A nanobody against a DUF5348 protein from Alicyclobacillus

The surface this nanobody covers, on a DUF5348 domain-containing protein from Alicyclobacillus, is a patch of strands and adjoining loops. It is mostly polar and rich in aspartates, with an arginine, a histidine and a tryptophan among them. Nothing here has been tested at the bench: structures and effects on binding are all computed.

Target sequence: MTRRAAKRGTLRYDRQWDRFSVQCGDDSVSLHCGEEIGLRIGRQFVWGRLEVDMAGSWCIIFPGSTDGKSTVLTLRTAGTYDAKIYL

Starting nanobody, numbered sequentially along the chain: EVQLVESGGGLVQPGGSLRLSCAASGRTSSISEVGWFRQAPGQEREFVALIFLDDGYTDYSDSAKGRFTISRDNAKNTVYLQMNSLKPEDTGVYFCAAKSFTGGGKEYWGQGTQVTVSS

In silico complex, binder last:
């Protein structure tokens, strides 16, 4: 069993590869649907699942606390986000 | 350093099939994903398909979905693109590319293989 540490980096859309990636120092991590990602909102990192919706937009689905109710944040392809990922 | 060599291109009639190969050599252990791209004369290079080497996750452009299949053979360090139901608009030079996890996301590109779909 191997524990993975989360790394902080910059989440940005890669137009050529048509997906988001996170730059963590010298590492560049491409992402796909279903991957876990922590996004900085205010002063906290909130963890959710990266997905692509039916309109083709990338989003992060954050689980609800007690009843499974989800919050969805649509990512902008022109946006730059502060994020954490497990390596 | 990573080297990619494409093969399998050629001339085919509309409705036909081709299987492209992308053979990788060199220091391939840091490669996270391999993709296929294509470029017609006078146009920008466009994404066709990709595969993540760790878990086998695949994705396709809208034009490729349902007709093309990307796959891999890790023992041979080779990624394939099976192209079915080819159309004249699929004509172009097909490139494979590999993206490294390290080096700030360094990309390696093959020299390309020509695919021509014509009557």

At the outset, the binder's Glu33, Phe37, Leu50, Ala97, Lys99 and Glu107 surround target Trp17. CDR2 lies over target Arg19 and Ser30 through Cys33, while CDR3 makes backbone hydrogen bonds with target Asp26 and Ser28. Each step is compared with the baseline, the best design up to that point.

The first step combines F52T in CDR2 with G105Y in CDR3, and predicted affinity decreases sharply. The binder's Phe52 had rested against target Arg19, Ser30, Leu31 and His32, while Gly105 only grazed Ser28. Threonine probably cannot cover what the ring did, but the mutant has no reliable placement on the target, and either mutation could be responsible.

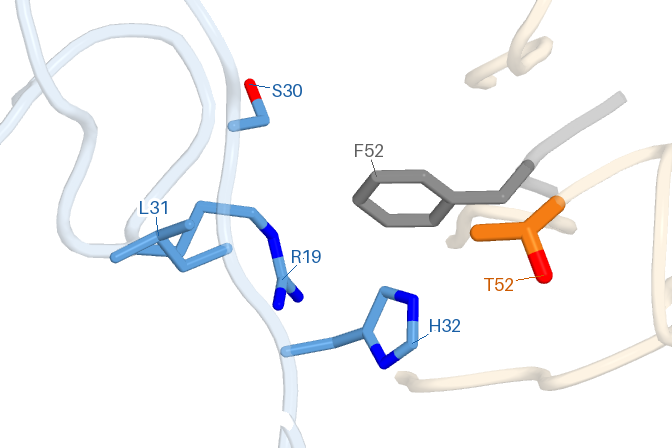
F52T beside target Arg19, Ser30, Leu31 and His32, with the old side chain gray, the new one orange and target residues blue. These views use one predicted model apiece and draw its polar contacts as dashes; the text follows the consensus of the predictions, so the two can differ.

E33Y with V34W, both in CDR1, comes out behind in the prediction. Tyr33 keeps the glutamate's contacts with target Trp17 and Ser30, and Trp34, like the valine, hardly reaches Trp17. The added bulk may displace neighbors, since the binder's Lys99 loses its hydrogen bond to Ser30 and Glu107 its packing against Trp17.

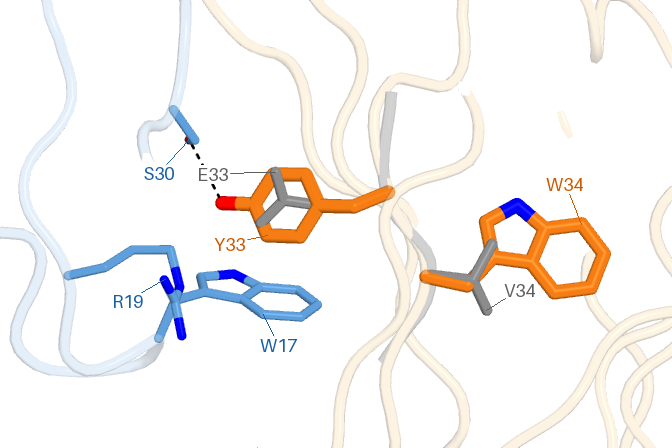
E33Y and V34W with target Trp17, Arg19 and Ser30.

G35S, alone in CDR1, is strongly disfavored by the calculation. The glycine lies at the edge of contact with target Trp17, and with serine there the complex cannot be modelled with confidence. Perhaps the tryptophan needs the space that glycine leaves empty.

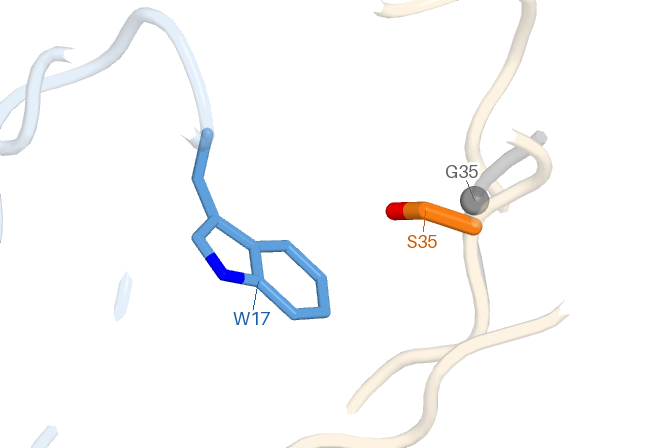
G35S next to target Trp17.

D54R in CDR2 is predicted to strengthen binding. The aspartate had no consistent partner, whereas arginine forms a salt bridge with target Glu35 and a hydrogen bond to the backbone of Ser30. A long, positive side chain appears to suit this acidic spot, and Arg54 enters the baseline.

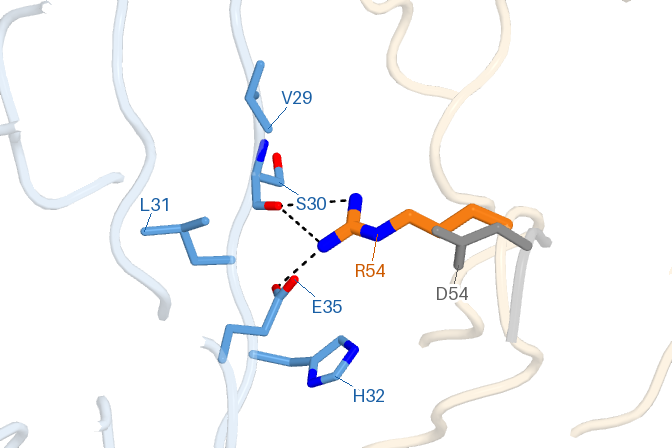
D54R with target Val29, Ser30, Leu31, His32 and Glu35.

With D59W in CDR2 and A97R in CDR3, the design falls far behind in the prediction. Trp59 gives up the aspartate's salt bridge to target Arg19 and finds no lasting replacement. Arg97 keeps the alanine's contact with Trp17 and bonds to the backbone of target Gln16, but the binder's Phe37 and Leu50 come away from Trp17. Both the missing bridge and crowding around the tryptophan are plausible causes.

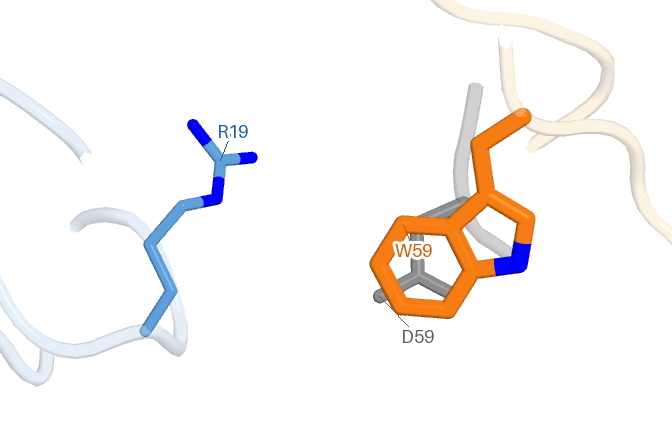
D59W and target Arg19.

S100Q and G104N in CDR3 leave predicted affinity essentially unchanged. Gln100 skims target Ser28 as the serine did. Asn104 retains the backbone hydrogen bond to Asp26 and adds a bond to target Gln23, which may be worth little because water competes for such polar groups. Neither mutation is kept.

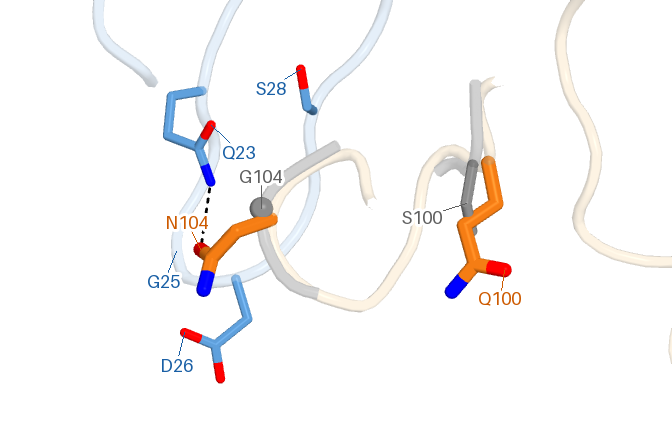
G104N and S100Q with target Gln23, Gly25, Asp26 and Ser28.

The CDR3 pair F101I and G103N comes out ahead in the prediction. Ile101 preserves the backbone pairing with target Ser28 and now packs against Asp27, while Asn103 stays as marginal to Asp26 as the glycine was. Isoleucine's branched side chain favors an extended backbone, which could help here, although its share cannot be separated from the asparagine's. Both join the baseline.

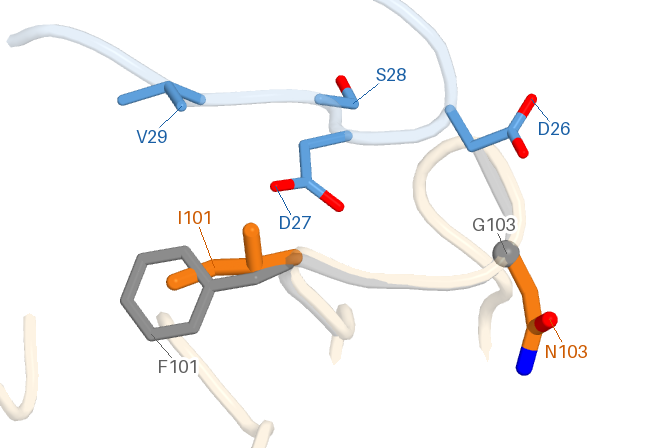
F101I and G103N along target Asp26, Asp27, Ser28 and Val29.

G35R in CDR1 is predicted to weaken binding greatly. Unlike glycine, arginine packs against target Trp17 and bonds to its backbone, but it also brings positive charge near target Arg19. The binder's Phe37 and Leu50 lose their hold on the tryptophan, and Phe37 leaves Gln16 too. Taken with the serine result, this suggests there is little room for a side chain here.

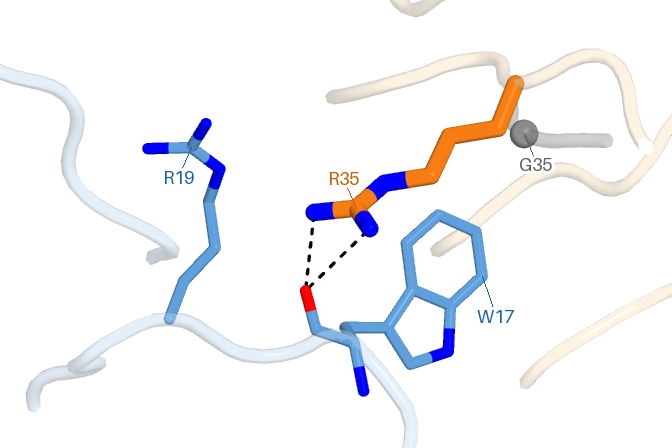
G35R with target Trp17 and Arg19.

When E33D in CDR1 is paired with D55S in CDR2, predicted affinity decreases steeply. Asp33 reproduces the glutamate's contacts with target Trp17 and Ser30. Ser55 removes a negative charge near target Glu35 but forfeits the hydrogen bond to His32, and neighboring Arg54 lets go of the Ser30 backbone. The visible losses thus lie in CDR2, though Asp33 may contribute.

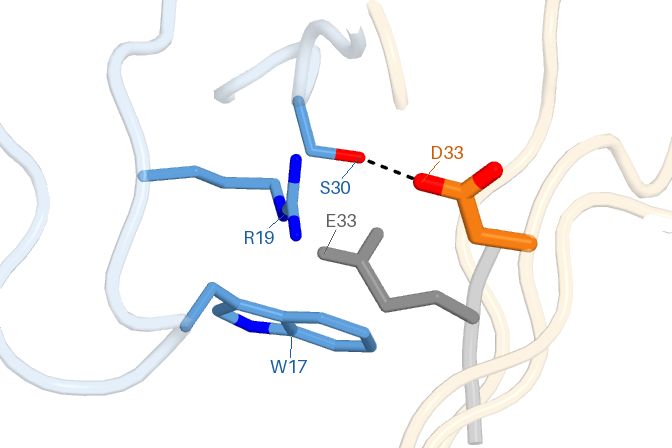
E33D with target Trp17, Arg19 and Ser30.

F52S in CDR2 together with G104S in CDR3 is heavily disfavored by the calculation. Ser52 keeps none of the ring's packing against target Arg19 and Ser30 through His32. Ser104 holds the Asp26 backbone and reaches Gln23, much as asparagine did in a neutral step, so the missing phenylalanine is the likelier cause.

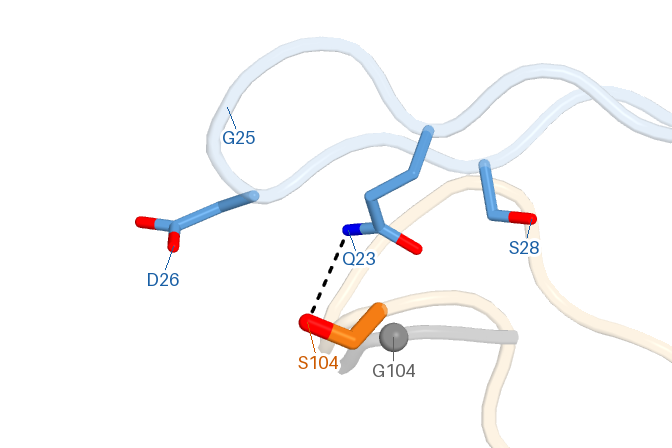
G104S with target Gln23, Gly25, Asp26 and Ser28.

Next come I101V and G105S in CDR3, which together are predicted to weaken binding considerably. Val101 loses the isoleucine's packing on target Asp27 and its backbone pairing with Ser28. Ser105 now contacts both, far more closely than glycine did, which may unseat the loop. Farther off, the binder's Leu50 leaves Trp17 and Arg54 loses its bond to Ser30.

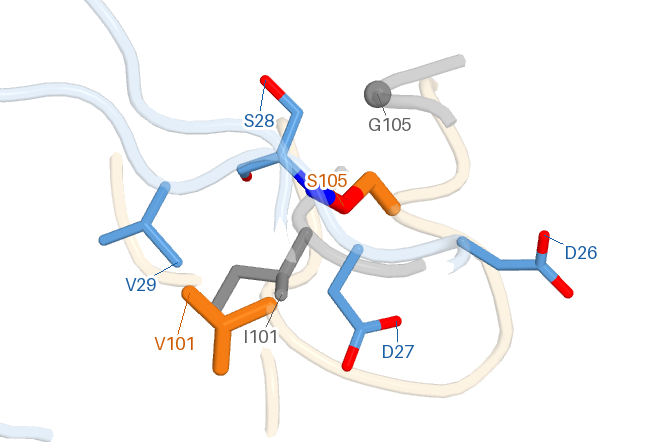
G105S and I101V beside target Asp26, Asp27, Ser28 and Val29.

R54K and D59F, both in CDR2, put the design a long way behind in the prediction. Lysine keeps the salt bridge to target Glu35 but not the bond to the Ser30 backbone, which arginine's broader head could make simultaneously. Phe59 trades the bridge to Arg19 for a glancing contact with target Asp18, and the binder's Leu50 slips off Trp17. As with tryptophan, a ring at position 59 seems a poor substitute for the charge, though neither was tried alone.

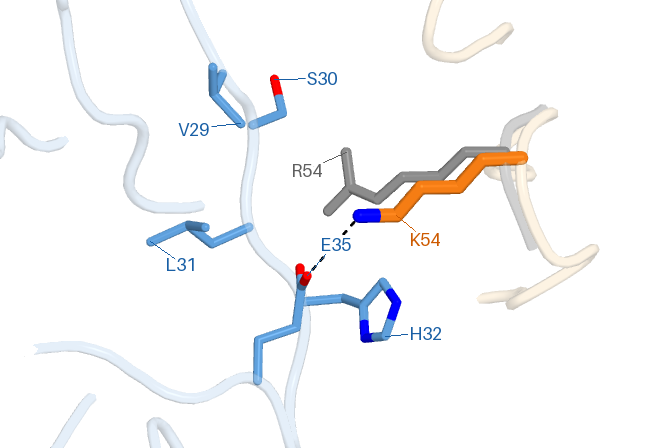
R54K with target Val29, Ser30, Leu31, His32 and Glu35.

For Y57N in CDR2 plus G104H in CDR3, predicted affinity decreases. Asn57 still lies against target His32, and His104 adds hydrogen bonds to Gln23 and Asp26 while keeping the backbone pairing. These contacts do not explain the decline; possibly asparagine covers His32 less well than tyrosine does.

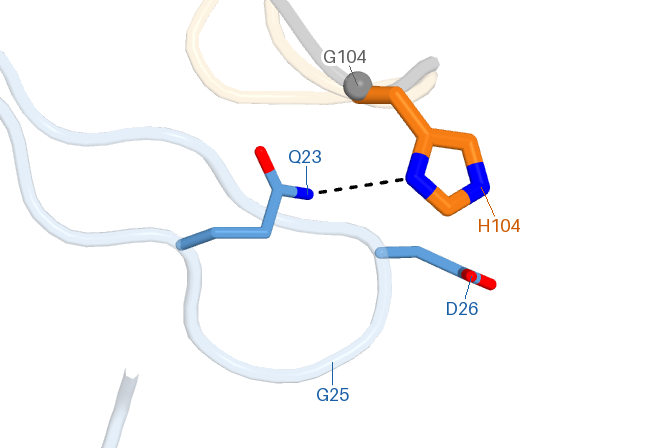
G104H with target Gln23, Gly25 and Asp26.

The CDR2 mutations F52I and Y57T are strongly disfavored by the calculation. Both original rings leaned on target His32, and without them no dependable binding geometry emerges. Isoleucine is hydrophobic, so a flat aromatic shape may be what matters at position 52, although the tyrosine's loss could also account for the result.

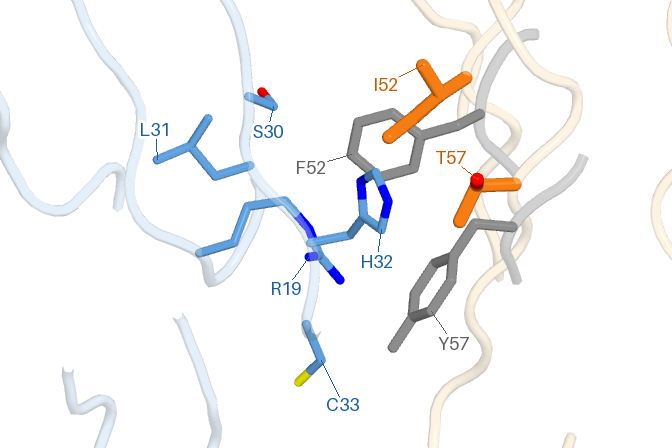
F52I and Y57T with target Arg19, Ser30, Leu31, His32 and Cys33.

E33P and V34I in CDR1 come out about level in the prediction. Proline cannot make the glutamate's hydrogen bond to target Ser30, but it packs against Ser30 and Trp17, and the binder's Lys99 gains a bond to target Ser28. Ile34 remains as peripheral as the valine. The glutamate's bond therefore looks replaceable, and the baseline stays as it is.

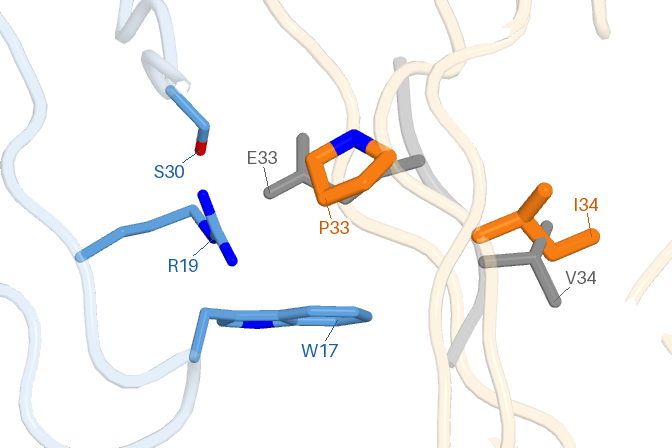
E33P and V34I with target Trp17, Arg19 and Ser30.

With T102R and E107T in CDR3, predicted affinity increases. Thr107 gives up the glutamate's bond to target Gln16 but keeps both hydrogen bond and packing with Trp17, and no longer holds a negative charge near target Asp14. Arg102, like the threonine before it, only brushes Asp26 and Asp27, though its charge complements them. Elsewhere, the binder's Arg54 gains packing on target Leu87 and Lys99 bonds to Ser28. Better charge matching is a reasonable inference for the pair, and both are kept.

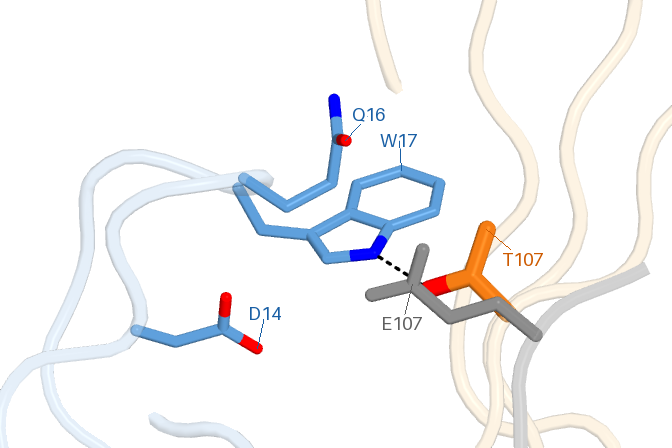
E107T with target Asp14, Gln16 and Trp17.

The best design overall carries D54R, F101I, T102R, G103N and E107T. It comes out far ahead of the starting nanobody in the prediction, with a confidently modelled interface.

Final sequence: EVQLVESGGGLVQPGGSLRLSCAASGRTSSISEVGWFRQAPGQEREFVALIFLRDGYTDYSDSAKGRFTISRDNAKNTVYLQMNSLKPEDTGVYFCAAKSIRNGGKTYWGQGTQVTVSS

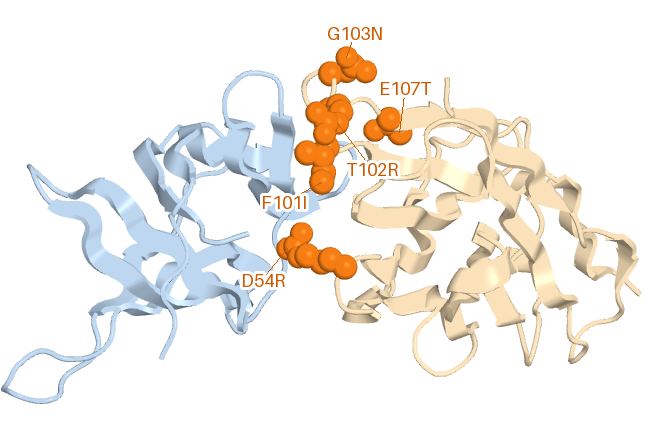
The final complex, with the target pale blue, the binder pale orange and side chains that differ from the start as orange spheres.

For this target, the predictions favor an undisturbed cradle around Trp17, built from the binder's Phe37, Leu50, Ala97, Lys99 and Thr107, with glycine at position 35 and a modest side chain such as glutamate or proline at 33. In CDR2 they favor phenylalanine at 52 over target Arg19 and Ser30 through His32, with Asp55 and Tyr57 attending His32. They also favor matched charges: binder Arg54 with target Glu35, Asp59 with Arg19 and Lys99 with Asp14, and probably a neutral residue at 107 and a positive one at 102. CDR3 does best in the models when its backbone pairs with target Asp26 and Ser28, with Ile101 against Asp27 and glycine retained at 105.

The changes to avoid, on these predictions, are added bulk around target Trp17, loss of the CDR2 rings, and aromatic replacements for Asp59, bearing in mind that most were tried in pairs. Extra hydrogen bonds to target Gln23 from position 104 never accompany a predicted gain.